The target is the alpha subunit of integration host factor, a DNA-bending protein, from a Legionellales bacterium. The site covers its N-terminal tail, two helical stretches and the loop between them.

Target sequence: MTTLTKADIADRLSQMLSVSRPSAKKFVNEFFDTMVDTLSKCEDLKISGFGSFIIHAKNARPGRNPKSGEPKTIDARKVVIFKPGSKLKDKLKLSKVDIKTVENV

The starting binder is an antibody Fv: VH: EVQLVQSGAEVKKPGESLRISCKGSGYTFTDSYIEWVRQMPGKGLEWMGDINLKSSFTTYSPSFQGHVTISADKSISTAYLQWSSLKASDTAMYYCARRREDDELHFDYWGQGTLVTVSS VL: DIVMTQTPLSLPVTPGEPASISCKSSQSLLDEDDDIDYLTWYLQKPGQSPQLLIYWGSNRASGVPDRFSGSGSGTDFTLKISRVEAEDVGVYYCQNIFMVTDTFGQGTKLEIK

All structures and effects on binding are a prediction model's presumably sensible estimates, and none is measured. Binder residues carry H: or L: for the heavy or light chain and are numbered sequentially along each; target residues have no prefix. Each mutant is built on and compared with the baseline, the best design so far.

The first mutant, H:Y33I, is less likely to bind, by the model. In CDR-H1, H:Tyr33 only grazes Ala7 and Asp11, yet with isoleucine the complex cannot be placed reliably. Such light contacts do not explain the loss.

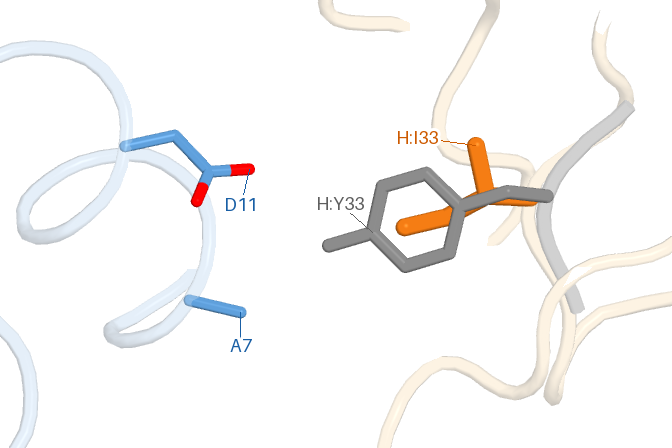
H:Y33I near Ala7 and Asp11, with the old side chain gray, the new one orange and target residues blue. Here and below, any dashes link polar atoms that lie close in one sampled model; a bond that most other predictions lack is treated as absent in the text.

With L:D31Q and L:Y38V, computed binding goes down. Both original CDR-L1 residues rest against Pro22, and the mutant has no dependable pose. Aromatic rings pack well on proline, so losing the tyrosine may matter, but the edits are not separated.

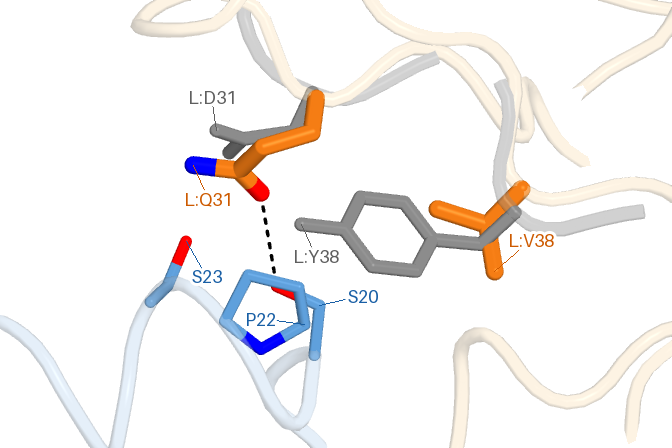
L:D31Q and L:Y38V beside Ser20, Pro22 and Ser23.

Pairing H:S56N with L:T101N raises computed binding. In CDR-H2, H:Ser56 merely brushes Met1 and Thr2, whereas asparagine hydrogen-bonds to the Met1 backbone. In CDR-L3, L:Thr101 has no lasting contact, whereas asparagine bonds to Gln15. Nearby, L:Ile97 gains a backbone hydrogen bond to Arg21, and that of L:Val100 moves from Arg21 to Ser14. The longer amides probably reach partners that the hydroxyls cannot, and both edits enter the baseline.

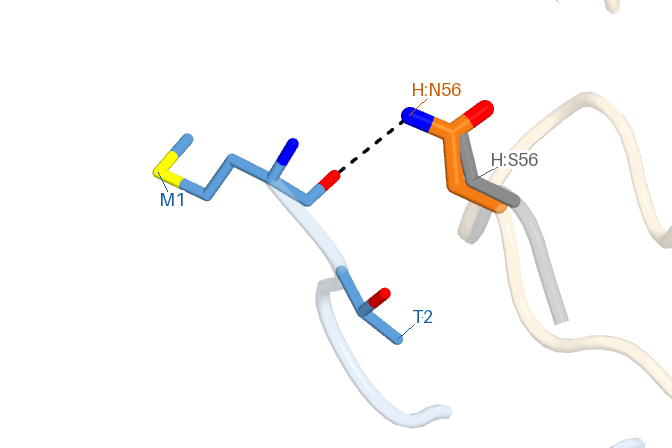
H:S56N beside Met1 and Thr2.

L:D31A leaves computed binding about the same. Alanine still lies against Pro22 but gives up the aspartate's salt bridge to Lys26, which therefore seems dispensable. The baseline keeps its aspartate.

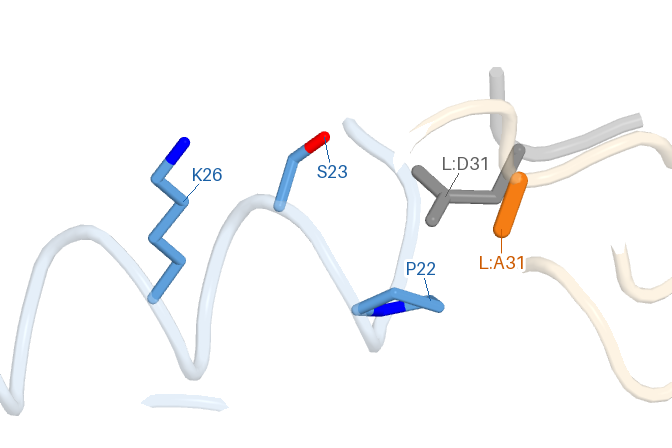
L:D31A with Pro22, Ser23 and Lys26.

H:Y33W makes the antibody far less likely to bind, by the model. The tyrosine skims Ala7, Asp8 and Asp11, and tryptophan yields no trustworthy pose. Since both smaller and larger replacements fare poorly, tyrosine's particular shape may matter.

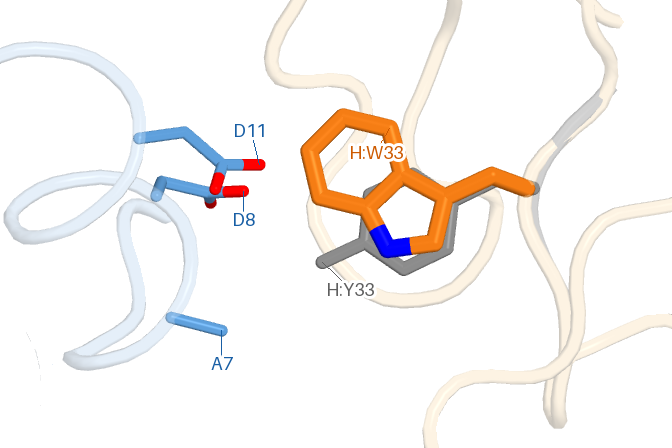
H:Y33W laid onto the earlier design's pose, near Ala7, Asp8 and Asp11.

With H:L105S, computed binding falls. The CDR-H3 leucine lies against Arg21, while serine makes no steady contact, probably because it is too short. H:Phe57 trades Thr2 for Arg12, H:Tyr33 gains a hydrogen bond to Asp11, and L:Asn101 loses its bond to Gln15.

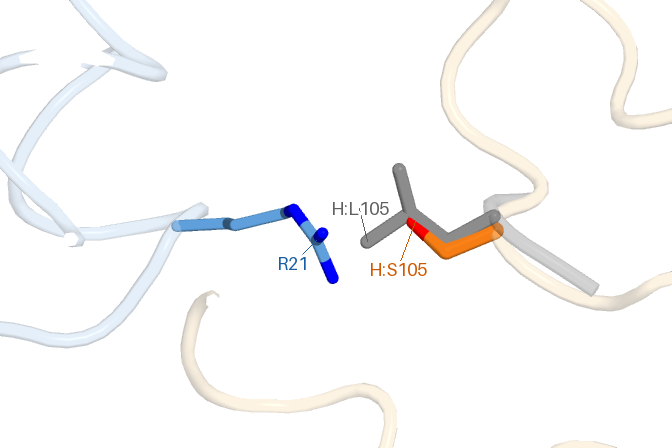
H:L105S beside Arg21.

At the same position, H:L105Y is more likely to bind, by the model. Tyrosine, like leucine, packs against Arg21. An aromatic face can lie along arginine's flat, positively charged group, which plausibly improves the contact. The edit joins the baseline.

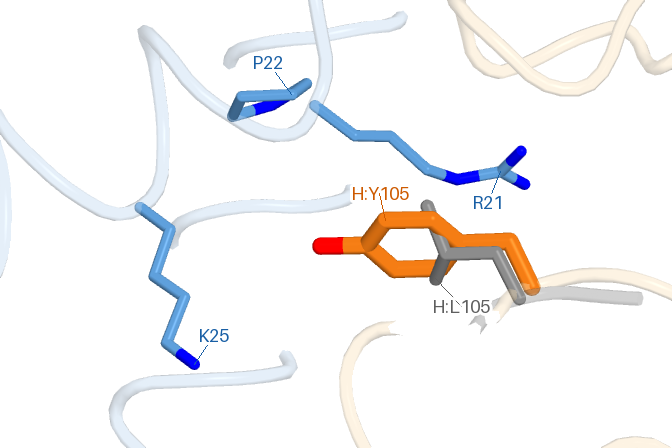
H:L105Y with Arg21, Pro22 and Lys25.

H:F57L sends computed binding sharply down. Leucine meets the same Thr2, Leu4 and Asp8 as the CDR-H2 phenylalanine, but CDR-L3 loosens: L:Met99 leaves Ser20, L:Val100 leaves Asp11, and L:Asn101 loses its bond to Gln15. H:Tyr33 gains a bond to Asp11. The broad ring may help seat the whole antibody.

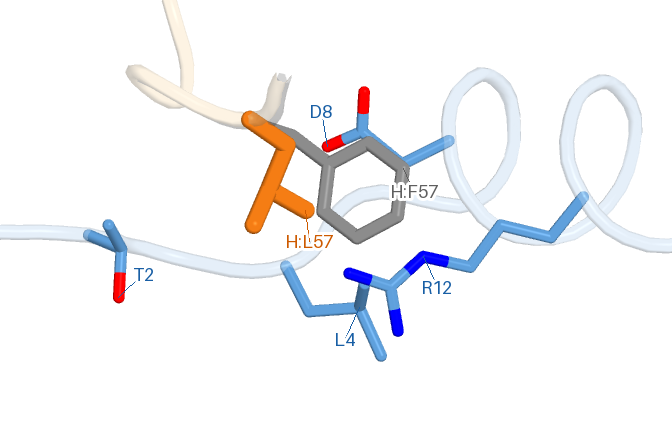
H:F57L among Thr2, Leu4, Asp8 and Arg12.

Combining H:F57L with H:Y105F also lowers computed binding greatly. The original rings cover Thr2, Leu4, Asp8 and Arg21, while the mutant's placement is uncertain. H:F57L is damaging alone, so this says little about the hydroxyl of H:Tyr105.

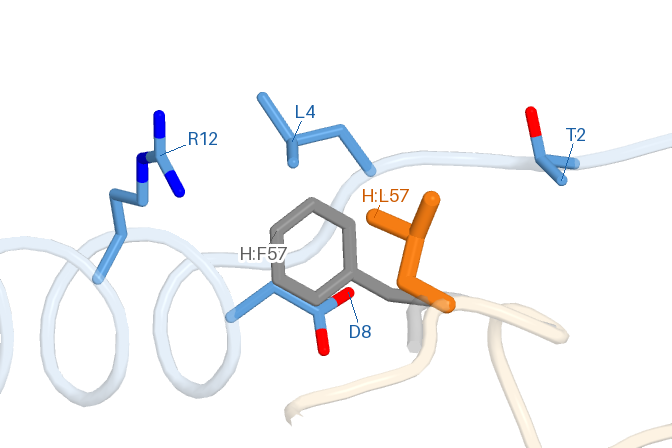
H:F57L with Thr2, Leu4, Asp8 and Arg12.

The mutant carrying L:D33E, L:D35G and L:I97T is more likely to bind, by the model. In CDR-L1, the longer L:Glu33 retains the salt bridge to Lys26 and now also packs against it. Neither L:Asp35 nor its replacement holds a target contact, and L:Thr97 preserves the backbone bond to Arg21. L:Asn101 adds packing on Gln15. Glutamate's reach is a possible cause, though not an isolated one, and all three edits are carried forward.

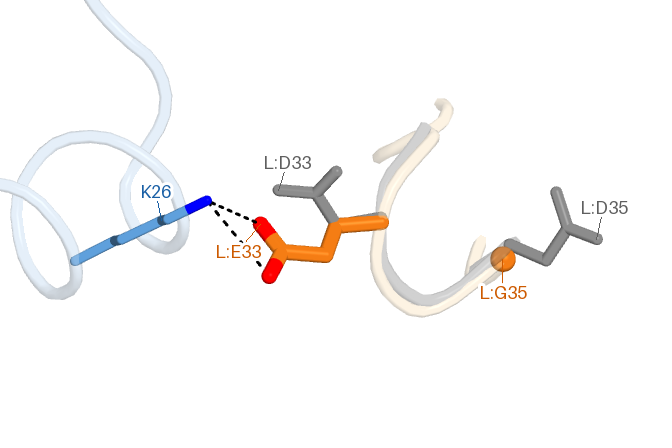
L:D33E and L:D35G shown with Lys26.

With H:F57L and L:F98L, computed binding drops steeply. H:Leu57 lacks the Arg12 contact that phenylalanine makes in this baseline. In CDR-L3, L:Leu98 keeps Ser20 and the backbone bond to Arg21 but loses Pro22. The heavy-chain edit could account for the drop by itself.

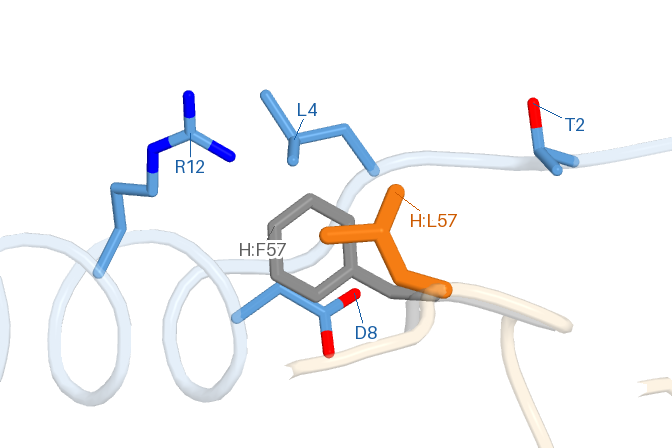
H:F57L beside Thr2, Leu4, Asp8 and Arg12.

Together, H:N56Q, H:Y105E and L:V100M make binding far less likely, by the model. In the baseline, H:Asn56 bonds to Met1, H:Tyr105 covers Arg21, and L:Val100 nestles among Asp11, Ser14, Gln15 and Arg21. No reliable pose emerges for the mutant, so crowding by methionine and loss of the ring are only candidate explanations.

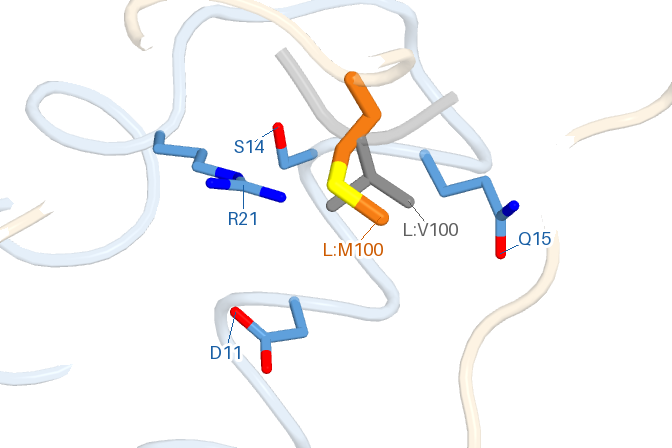
L:V100M among Asp11, Ser14, Gln15 and Arg21.

L:V100G with L:N101Y brings a large fall in computed binding. Glycine makes backbone bonds to Ser14 and Gln15 but supplies none of valine's packing, and tyrosine touches Gln15 without asparagine's hydrogen bond. The H:Tyr60 backbone bond to Gln15 and the H:Arg99 salt bridge to Asp11 also vanish, although H:Tyr33 now bonds to Asp11. The new bonds apparently cannot repay these losses.

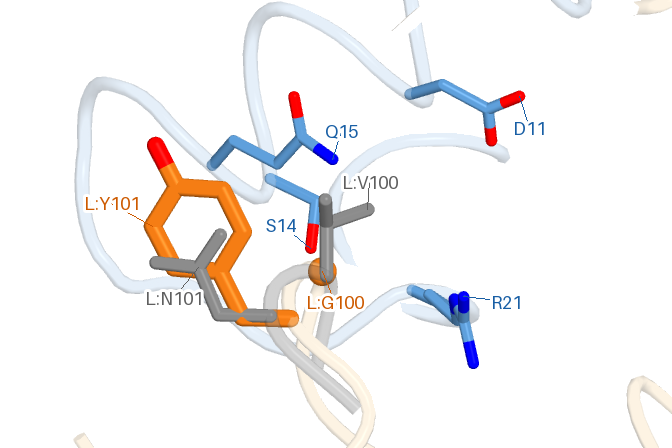
L:V100G and L:N101Y with Asp11, Ser14, Gln15 and Arg21.

The model finds H:Y33E plus L:D31E much less likely to bind. L:Glu31 stays on Pro22 and adds hydrogen bonds to Ser20 and Ser23, but H:Glu33 puts a negative charge near Asp8 and Asp11, where tyrosine is neutral. H:Asp50 also comes close to Asp11, making repulsion a likely contributor. Despite some new packing elsewhere, L:Phe98 leaves Pro22, H:Asp103 stops packing on Lys25, and L:Thr97 loses its bond to Arg21.

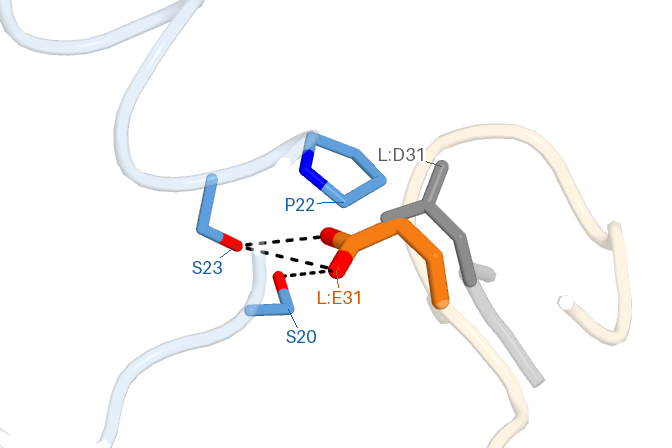
L:D31E beside Ser20, Pro22 and Ser23.

When H:F57K accompanies L:F98L, computed binding goes far down. Lysine still reaches Thr2, Leu4 and Asp8 but not Arg12, while L:Leu98 this time retains all of its predecessor's contacts. At Asp11, a hydrogen bond from H:Tyr33 appears and the salt bridge from H:Arg99 is lost. Lysine, like leucine, lacks the ring of H:Phe57, which is the likeliest cause, though the light-chain edit may contribute.

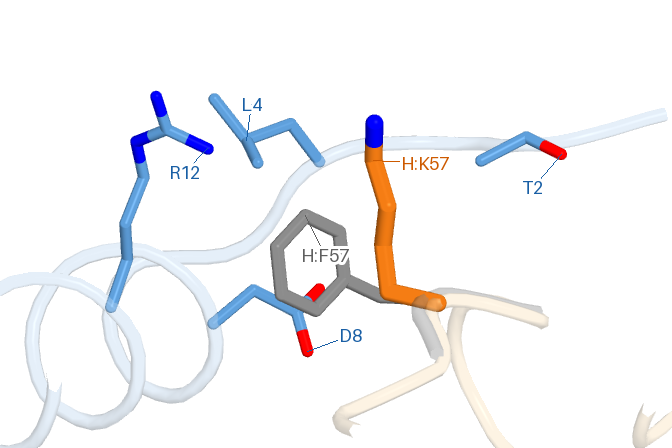
H:F57K among Thr2, Leu4, Asp8 and Arg12.

With H:E104S and L:D102T, computed binding goes up. The CDR-H3 position has no steady contact before or after, and in CDR-L3 a salt bridge to Arg21 gives way to a glancing touch. The H:Arg99 salt bridge to Asp11 disappears too, as do the backbone bonds of L:Thr97 to Arg21 and L:Val100 to Ser14. The contacts do not explain the gain. Both edits pass into the baseline.

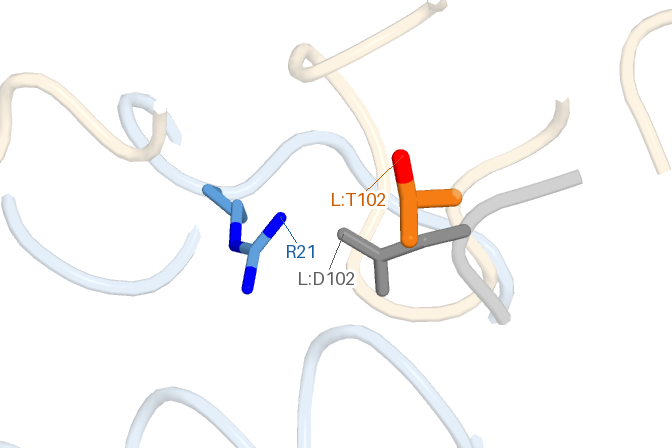
L:D102T beside Arg21.

The mutant with H:T59D and L:D31S is less likely to bind, by the model. In CDR-H2, H:Thr59 only brushes Asp11 and Gln15. Aspartate forms a salt bridge to Arg12 but also sits near the negative Asp11, and that repulsion may outweigh the new pairing. L:Ser31 remains against Pro22, which L:Glu33 now touches too, and L:Asn101 loses its bond to Gln15.

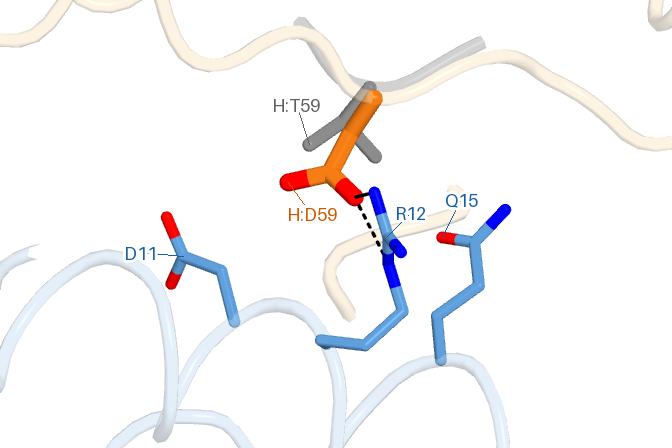
H:T59D with Asp11, Arg12 and Gln15.

L:V100N and L:N101K together lower computed binding. L:Asn100 keeps valine's contacts with Asp11, Ser14 and Gln15 and adds a backbone bond to Ser14, but no longer lies against Arg21. L:Lys101 only skims Gln15, where asparagine makes a hydrogen bond. Either loss could be responsible.

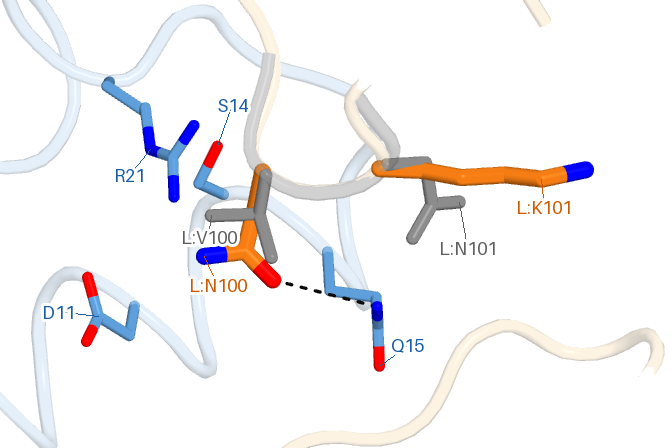
L:V100N and L:N101K among Asp11, Ser14, Gln15 and Arg21.

The best design overall is the baseline carrying H:S56N, H:E104S, H:L105Y, L:D33E, L:D35G, L:I97T, L:T101N and L:D102T. By the model, it is far more likely to bind than the starting antibody, and its interface is predicted with confidence.

Final sequence: VH: EVQLVQSGAEVKKPGESLRISCKGSGYTFTDSYIEWVRQMPGKGLEWMGDINLKSNFTTYSPSFQGHVTISADKSISTAYLQWSSLKASDTAMYYCARRREDDSYHFDYWGQGTLVTVSS VL: DIVMTQTPLSLPVTPGEPASISCKSSQSLLDEEDGIDYLTWYLQKPGQSPQLLIYWGSNRASGVPDRFSGSGSGTDFTLKISRVEAEDVGVYYCQNTFMVNTTFGQGTKLEIK

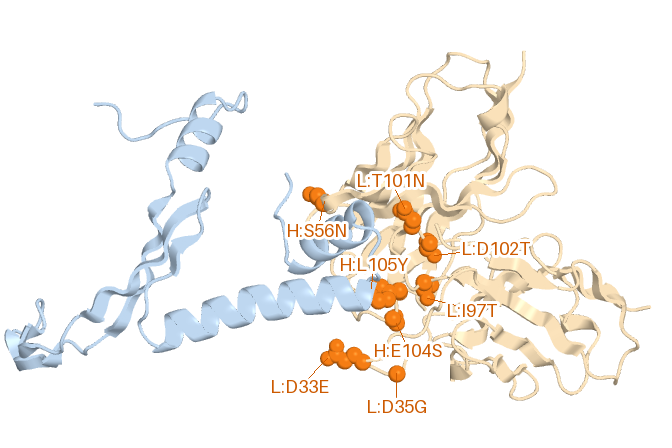
The whole final complex, with the target pale blue, the binder pale orange and the side chains that differ from the start as orange spheres.

Against this target, the predictions favor aromatic rings at two anchors: H:Phe57 across Thr2, Leu4 and Asp8, and H:Tyr105 against Arg21. Single edits support both, with leucine doing worse at each. They also favor compact, nonpolar L:Val100 among Asp11, Ser14, Gln15 and Arg21, the short amides H:Asn56 and L:Asn101 for hydrogen bonds to Met1 and Gln15, and acidic L:Glu33 facing Lys26, although these preferences come from combined edits. Unchanged residues carry much of the remaining modelled interface: H:Asn52 and H:Ser55 bond to Asp8, H:Asp103 pairs with Lys25, L:Met99 lies along the loop from Ser18 to Ser20, and L:Tyr38 and L:Phe98 cover Pro22.

The predictions disfavor replacing H:Tyr33, despite its light contacts, shrinking the side chain that covers Arg21, and adding acids near Asp8 and Asp11. A salt bridge is no guarantee of better computed binding here, so one is best sought only where it preserves the packing and brings no like charges together.